Q: The target is a TfoX N-terminal domain-containing protein from Actinomycetes: MLQSPGLKTSGAFYAFATGNDLVVKLPAARVVQLIEAGTGRPCAPRPGRPMRQWVRLTPADAELCLAYLAEAREFVTGLATR

The starting antibody Fv is: VH: QVQLQQSDAELVKPGASVKISCKASGYIYPVDYTHWAKQKPEQGLEWIGYIVDKKRGKKYNEKFKGKATLTADKSSSTAYMQLNSLTSEDSAVYFCKREDSSHWGQGTTLTVSS VL: DIQMTQSPASLSVSVGETVTITCRASENIDESLAWYQQKQGKSPQLLVYAASYLADGVPSRFSGSGSGTQYSLKINSLQSEDFGSYYCQHNYGFQRTFGGGTRLEIK

The two are predicted to dock like this:
């Protein structure tokens, strides 16, 4: 309920579903880009304290949803191989 | 960081069509939105629409349906906007903006002369 | 479509003054609002995103605020380089709508 099933790669979470939104882990610069463009919104458990590498998205269709999921999985996989 | 380069200014006759390009360079994400905006001289900015790529999606401001056609070439990281049936009302500067760029493109001035 | 009403349309002010520009959305945009500065002949430059986050490199004399349908941009201690045009833009959902703009001129 409060703990939605998450998607993992290399033992690390990279995505969650919440309501009609997709929450994904991306590089901090990418998170800022998406929020600046309005495609994403801050993922902020407390107002004014957004998470730096997580962004809330509402993709327009399933293909875009899968594309952002792939981007997040690639990012987190890269962290694991460091 | 991604830089955007738009095609050169255009001078065209009424009734013609023009195609404006927006090329991205630098680090480029495989999926990204490209938005377009119009600004007539001494006037405000109007959003035209966006395109992701040929297969995944595009949306238009209702005002620009039929006037503008958005396309993209994934292999060259270039988005295009074609403007049809040009009139003097289409004379403006047109800007592009990608999600992975912190800046809008430099703008493309279109002049439709009678 | 969501309409954006920006006011005032123009201001004539002196260096050192404090300026407030407002935007009202026709419906809740959930803080999905950006503020842009545009110098004549240049492309828009982002000042504020998500209603209140300052873009990188923007001086701290700029601040954004608001929620729901009411939003403001405040410029404290106006500097000579701050003259130009200002636009709000909602980016809620997949459409974007700019406010009508505010021309900020030196008195």
């Amino acid at each position: 309920m409060l703990q939605s099933p998450g998607l993992k790669t290399s033992g690390a979470f990279y995505a969650f579903a919440t309501g009609n939104d997709l929450v994904v882990k991306l590089p901090a610069a990418r998170v800022v880009q998406l929020i600046e463009a309005g495609t994403g919104r801050p993922c902020a458990p407390r107002p004014g304290r957004p998470m730096r590498q997580w962004v809330r998205l509402t993709p327009a269709d399933a293909e875009l949803c899968l594309a952002y999921l792939a981007e997040a999985r690639e990012f987190v996989t890269g962290l694991a191989t460091r | 960081q991604v830089q955007l380069q738009q095609s050169d200014a255009e001078l065209v006759k009424p009734g013609a069509s023009v195609k404006i390009s927006c090329k991205a360079s630098g680090y480029i994400y495989p999926v990204d939105y490209t938005h377009w905006a119009k600004q007539k001289p001494e006037q405000g900015l109007e959003w035209i629409g966006y395109i992701v790529d040929k297969k995944r999606g595009k949306k238009y401001n209702e005002k620009f349906k039929g006037k503008a056609t958005l396309t993209a070439d994934k292999s060259s990281s270039t988005a295009y906007m074609q403007l049809n049936s040009l009139t003097s009302e289409d004379s403006a500067v047109y800007f592009c903006k990608r999600e992975d760029s912190s800046h809008w493109g430099q703008g493309t001035t279109l002049t439709v002369s009678s | 479509d969501i309409q954006m009403t920006q006011s005032p349309a123009s201001l004539s002010v002196s260096v050192g003054e404090t300026v407030t520009i407002t935007c009202r959305a026709s419906e809740n945009i959930d803080e999905s609002l950006a503020w842009y500065q545009q110098k004549q002949g240049k492309s828009p430059q982002l000042l504020v995103y998500a209603a209140s986050y300052l873009a990188d490199g923007v001086p701290s004399r700029f601040s954004g605020s608001g929620s729901g349908t009411q939003y403001s941009l405040k410029i404290n201690s106006l500097q000579s380089e701050d003259f130009g045009s200002y636009y709000c833009q909602h980016n809620y959902g997949f459409q974007r709508t700019f406010g009508g703009g505010t021309r900020l001129e030196i008195k």

A: All structures and outcomes here are computed predictions, untested by experiment.

Q: Numbering each chain sequentially, with H: for heavy, L: for light and target residues unprefixed, would you expect H:tyrosine 33 to glutamate and H:lysine 55 to asparagine to destabilise the complex?

A: Yes, it is likely greatly destabilised. Originally, H:Tyr33 rests against Thr39 and Tyr68, while H:Lys55 grazes Glu63. The variant cannot be placed reliably, so the cause is unclear.

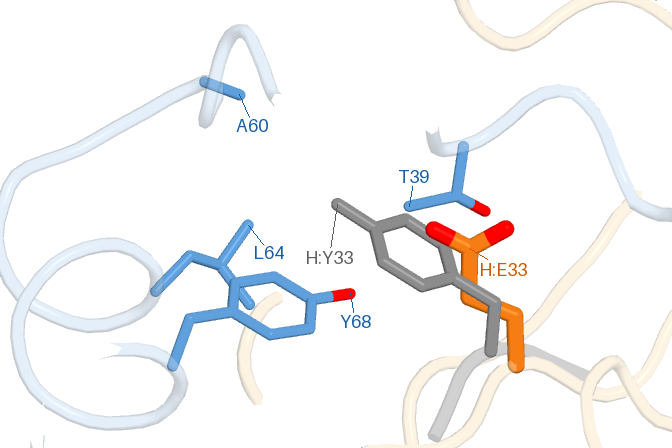
H:tyrosine 33 to glutamate near Thr39 and Tyr68, with the old side chain gray, the new orange and target residues blue. These views use one predicted model apiece and draw its polar contacts as dashes; the description keeps to bonds found in a majority of the models.

Q: Tell me if H:valine 31 to isoleucine, H:threonine 34 to alanine and H:glycine 57 to tyrosine compromise binding.

A: Yes, predicted binding is severely compromised. Of the original residues, only H:Val31 makes steady contact, touching Ala67 and forming a backbone hydrogen bond with Arg30. No dependable structure emerges to explain the loss.

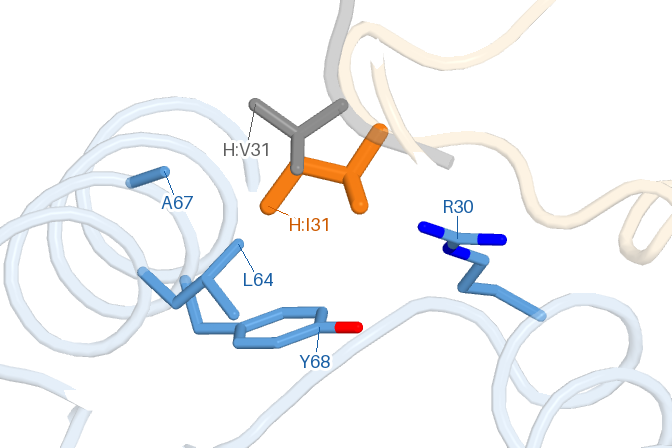
H:valine 31 to isoleucine near Arg30 and Ala67.

Q: Might H:valine 31 to isoleucine, H:lysine 55 to asparagine and H:glutamate 99 to threonine give poorer binding?

A: Yes, much poorer binding is expected. H:Glu99 originally hydrogen-bonds to Thr39 and Tyr68, but the variant's placement is too uncertain to show what replaces those bonds.

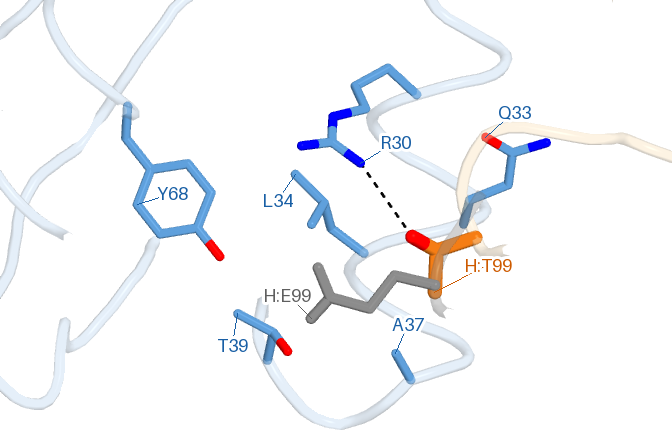
H:glutamate 99 to threonine near Thr39 and Tyr68.

Q: Do H:glycine 57 to tyrosine, H:glutamate 99 to threonine and H:aspartate 100 to serine make a stronger or weaker binder?

A: Stronger, by prediction, and this becomes the parent sequence. Where glycine makes no steady contact, H:Tyr57 lies against Ala60 and Leu64 and hydrogen-bonds to Asp61. H:Thr99 trades glutamate's hydrogen bonds for a backbone bond to Arg30, while H:Ser100 loses a backbone bond to Gln33. Covering nonpolar surface with the ring may help, though no mutation is isolated.

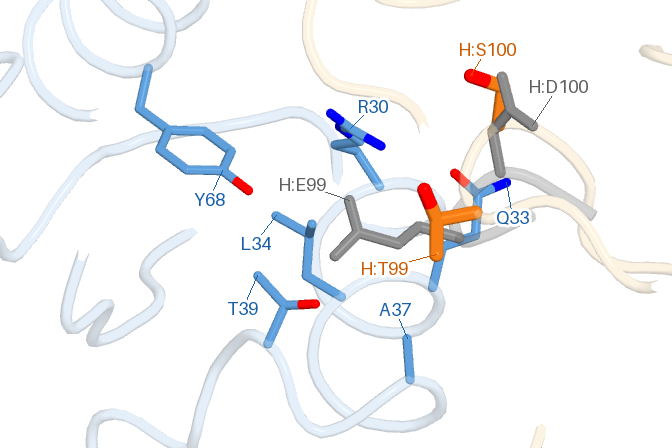
H:glutamate 99 to threonine and H:aspartate 100 to serine near Arg30, Gln33 and Ala37.

Q: Would H:tyrosine 57 to histidine, H:lysine 97 to arginine and H:serine 101 to tryptophan destabilise the complex?

A: Yes, it is likely destabilised. The smaller H:His57 keeps Leu64 but loses Ala60 and Asp61. H:Arg97 lacks lysine's salt bridge to Glu36, and H:Trp101 finds no steady partner to compensate.

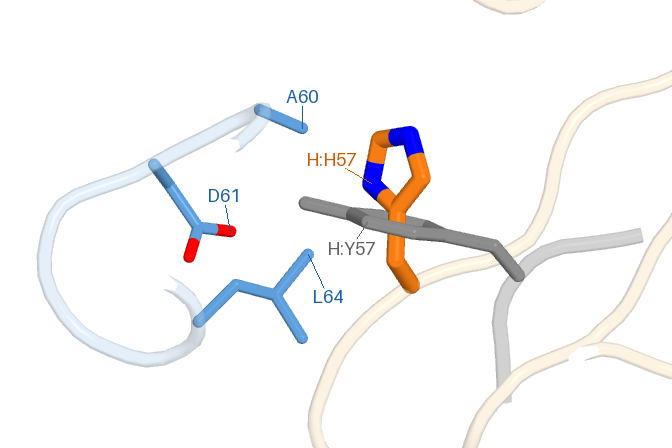
H:tyrosine 57 to histidine near Ala60, Asp61 and Leu64.

Q: Tell me if H:proline 30 to threonine, H:lysine 55 to asparagine and L:serine 32 to glutamine compromise binding.

A: No, predicted binding is about the same, and the parent stays. Proline's contact with Glu71 and lysine's salt bridges to Asp61 and Glu63 disappear, while the longer L:Gln32 reaches Arg41, perhaps offsetting them.

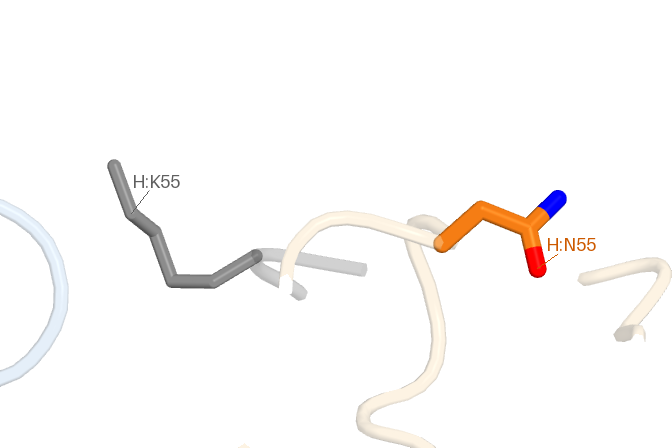
H:lysine 55 to asparagine, with the old binder overlaid on the new pose.

Q: Might L:asparagine 91 to threonine and L:glutamine 95 to threonine give poorer binding?

A: No, similar binding is expected, so neither is kept. L:Thr91 retains Gly38 but loses hydrogen bonds to the Ile35 and Glu36 backbone, suggesting these are dispensable. Neither residue at L:95 makes steady contact.

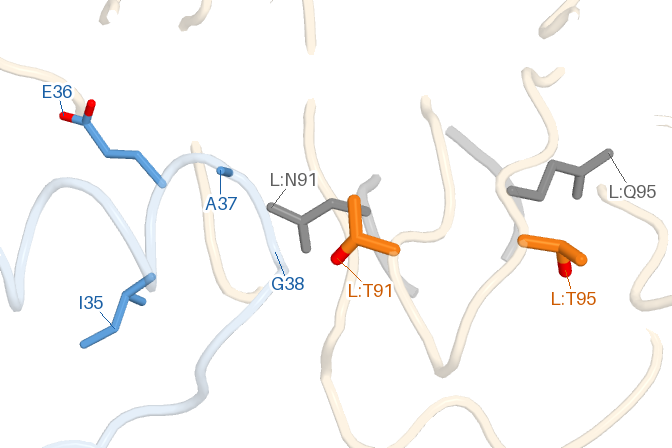
L:asparagine 91 and L:glutamine 95, each to threonine, shown with Ile35 through Gly38.

Q: Do H:threonine 99 to serine, H:serine 100 to leucine and L:asparagine 91 to tyrosine strengthen or weaken binding?

A: Predicted binding is far weaker. In the parent, H:Thr99 and L:Asn91 both meet Ala37 at a helix end, and H:Ser100 skims Gln33. Added bulk might crowd this helix, but there is no trustworthy pose to confirm it.

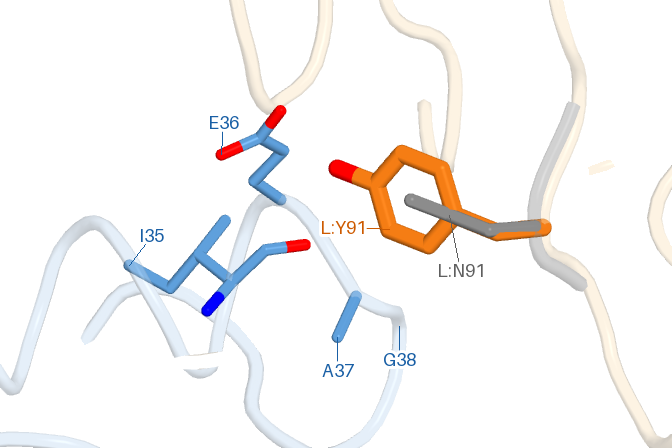
L:asparagine 91 to tyrosine, overlaid on the parent's pose near Ile35 through Gly38.

Q: Would H:threonine 99 to valine and H:serine 100 to isoleucine destabilise the complex?

A: Yes, likely by a lot. H:Val99 touches Gln33, Leu34 and Ala37 but loses the backbone bond to Arg30. H:Ile100 gains a backbone bond to Gln33, while H:Ser102 loses its bond there. Greasy side chains may suit this partly polar patch poorly.

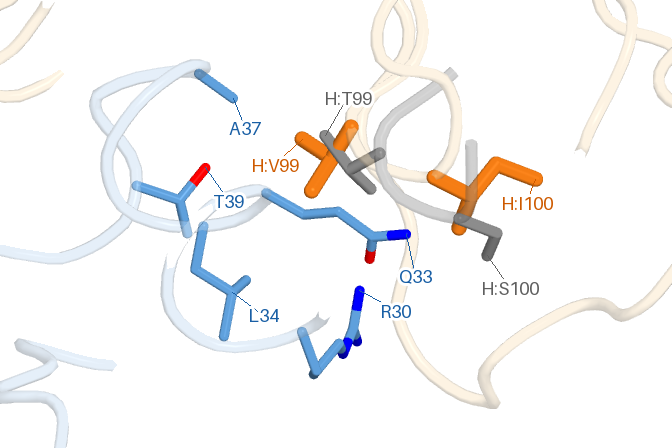
H:threonine 99 to valine and H:serine 100 to isoleucine near Arg30, Gln33 and Leu34.

Q: Tell me if H:tyrosine 29 to aspartate, H:serine 100 to tryptophan and L:asparagine 91 to isoleucine compromise binding.

A: Yes, a large loss is predicted. The mutations remove a ring lying against Arg30 and Glu71, add bulk near Gln33 and replace a hydrogen-bonding amide. Without a reliable pose, the cause stays open.

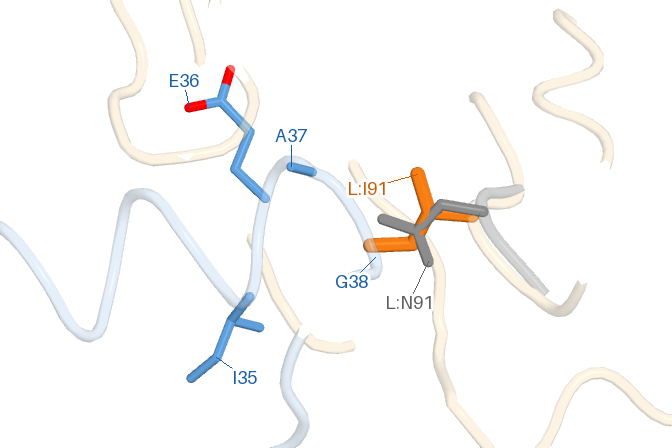
L:asparagine 91 to isoleucine, overlaid on the parent's pose near Ile35 through Gly38.

Q: Might H:lysine 55 to phenylalanine, L:tyrosine 49 to tryptophan and L:aspartate 56 to lysine give poorer binding?

A: Yes, much poorer binding is expected. H:Phe55 adds a contact with Ala67 and L:Trp49 one with Pro42, but the salt bridges from H:Lys55 to Asp61 and Glu63, and from L:Asp56 to Arg52, vanish. An earlier variant tolerates losing the H:Lys55 bridges, so the charge reversal at L:56 or the bulkier rings may matter more.

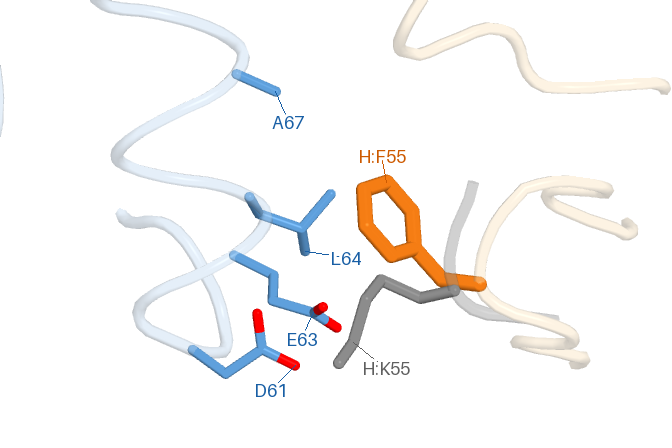
H:lysine 55 to phenylalanine near Asp61, Glu63 and Ala67.

Q: Do H:lysine 55 to tyrosine and L:asparagine 91 to glutamine make a stronger or weaker binder?

A: Stronger in the prediction, giving a new parent sequence. H:Tyr55 lies against Glu63 and Leu64 without lysine's salt bridges, and L:Gln91 keeps Gly38 without asparagine's hydrogen bonds. H:Ser102 gains a bond to Glu36, but the contacts do not clearly explain the improvement.

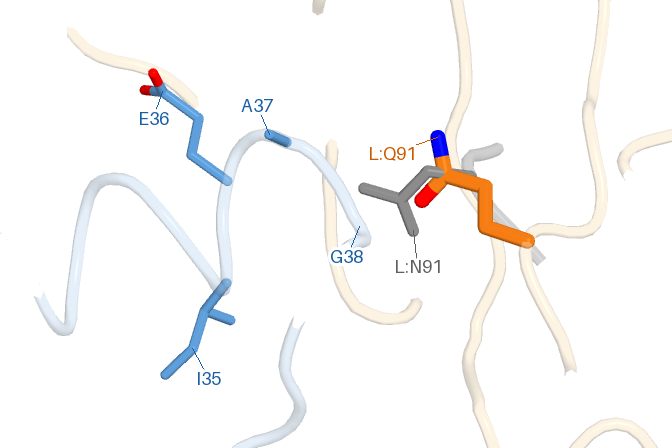
L:asparagine 91 to glutamine near Ile35 through Gly38.

Q: Would H:valine 52 to isoleucine, H:tyrosine 55 to serine and L:tyrosine 49 to leucine destabilise the complex?

A: Yes, likely severely. H:Ile52 keeps Leu64, and L:Leu49 keeps Ile35 and Glu36, but H:Ser55 loses Glu63 and H:Tyr57 slips off Leu64. The smaller replacements may cover the helices less well than rings.

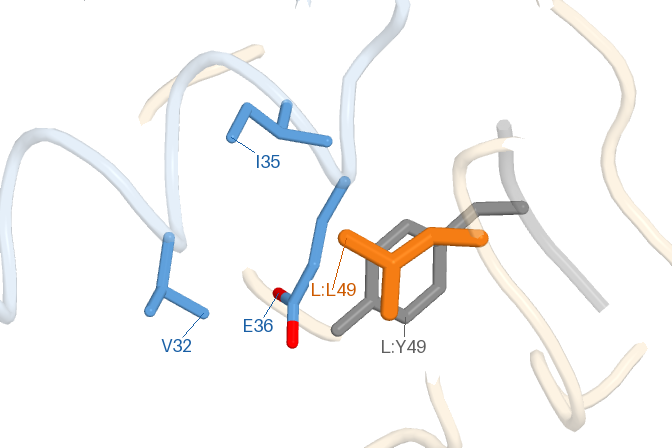
L:tyrosine 49 to leucine near Ile35 and Glu36.

Q: Tell me if H:valine 31 to isoleucine, H:tyrosine 33 to glutamate and L:serine 32 to glutamine compromise binding.

A: They don't; they strengthen predicted binding and join the parent sequence. H:Ile31 preserves valine's contacts, H:Glu33 adds a hydrogen bond to Thr39, and L:Gln32 settles against Arg41, which serine only brushes. Both heavy-chain mutations also appear in much poorer variants, so context seems to matter.

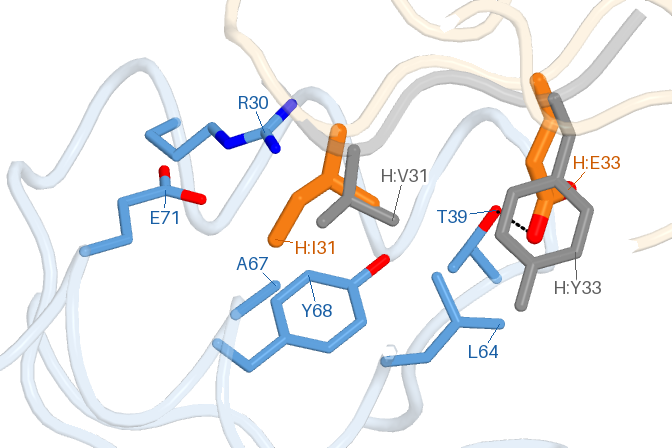
H:valine 31 to isoleucine and H:tyrosine 33 to glutamate near Arg30, Thr39 and Tyr68.

Q: Might H:tyrosine 55 to glutamate, H:tyrosine 57 to phenylalanine and L:tyrosine 49 to aspartate give poorer binding?

A: Yes, far poorer binding is expected. H:Glu55 loses Glu63, Leu64 and Ala67, H:Phe57 loses Leu64, and L:Asp49 remains beside Glu36. Both new carboxylates may be repelled by the target's acidic residues.

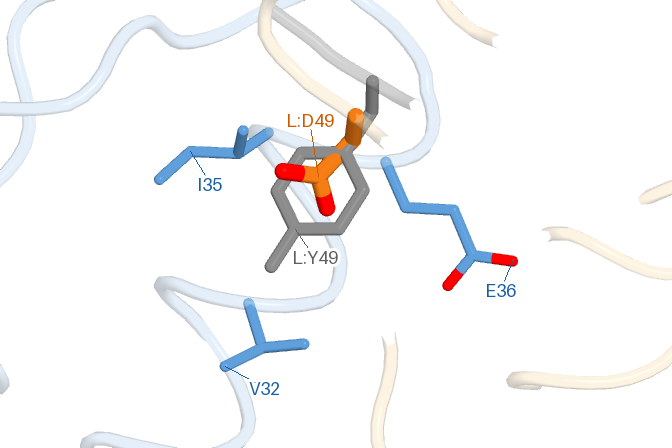
L:tyrosine 49 to aspartate near Ile35 and Glu36.

Q: Do H:glutamate 33 to glycine and H:arginine 56 to glutamine strengthen or weaken binding?

A: Modelled binding is much weaker. H:Gly33 gives up both the packing and the hydrogen bond with Thr39. That seems the likelier cause, since H:56 has no steady contact before or after.

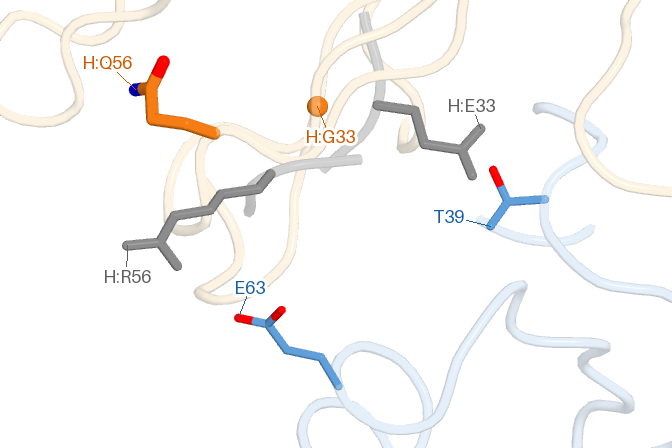
H:glutamate 33 to glycine and H:arginine 56 to glutamine, shown with Thr39 and Glu63.

Q: Would H:tyrosine 55 to asparagine, L:glutamine 32 to methionine and L:glutamine 91 to threonine destabilise the complex?

A: No, stability likely stays the same, and the parent is retained. H:Asn55 exchanges the Ala67 contact for hydrogen bonds to Asp61 and Glu63, L:Met32 still meets Arg41, and L:Thr91 rests on Gly38.

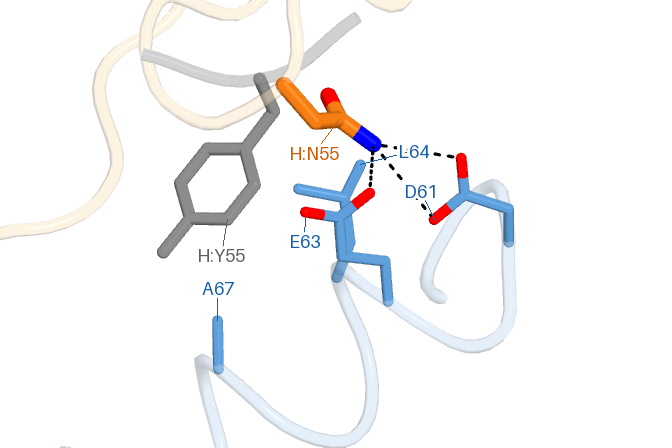
H:tyrosine 55 to asparagine near Asp61, Glu63 and Leu64.

Q: Which design is best overall?

A: The parent that gains H:Ile31, H:Glu33 and L:Gln32, on top of H:Tyr55, H:Tyr57, H:Thr99, H:Ser100 and L:Gln91. It has a confidently modelled interface and is predicted to bind far better than the start. Its sequence is: VH: QVQLQQSDAELVKPGASVKISCKASGYIYPIDETHWAKQKPEQGLEWIGYIVDKYRYKKYNEKFKGKATLTADKSSSTAYMQLNSLTSEDSAVYFCKRTSSSHWGQGTTLTVSS VL: DIQMTQSPASLSVSVGETVTITCRASENIDEQLAWYQQKQGKSPQLLVYAASYLADGVPSRFSGSGSGTQYSLKINSLQSEDFGSYYCQHQYGFQRTFGGGTRLEIK

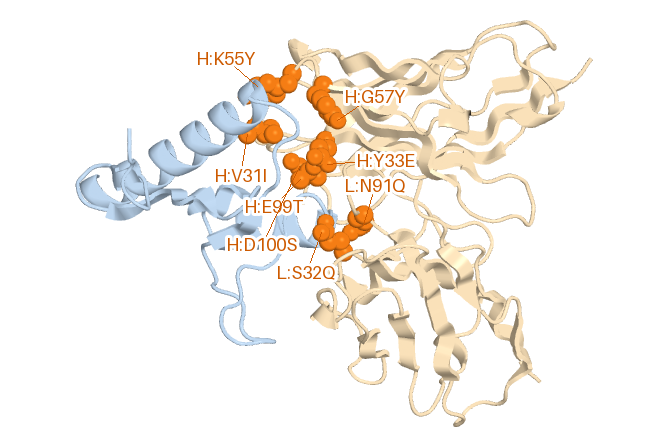
The final complex, with the target pale blue, the binder pale orange and changed side chains as orange spheres.

Q: What does this target want from a binder?

A: The predictions favor tyrosines at H:55 and H:57 around Leu64, a branched hydrophobic H:31 against Ala67 and Tyr68, and, in this background, glutamate at H:33 bonding to Thr39. Along the helix from Arg30 to Ala37, they favor retaining H:Tyr29 and the framework's L:Tyr49, with small polar residues at H:99 and H:100. A longer L:32 reaches Arg41, and a modest polar L:91 suits Gly38.

They disfavor greasy bulk at H:100 or L:91, acids at H:55 or L:49, and glycine at H:33, though each preference is inferred from combined mutations.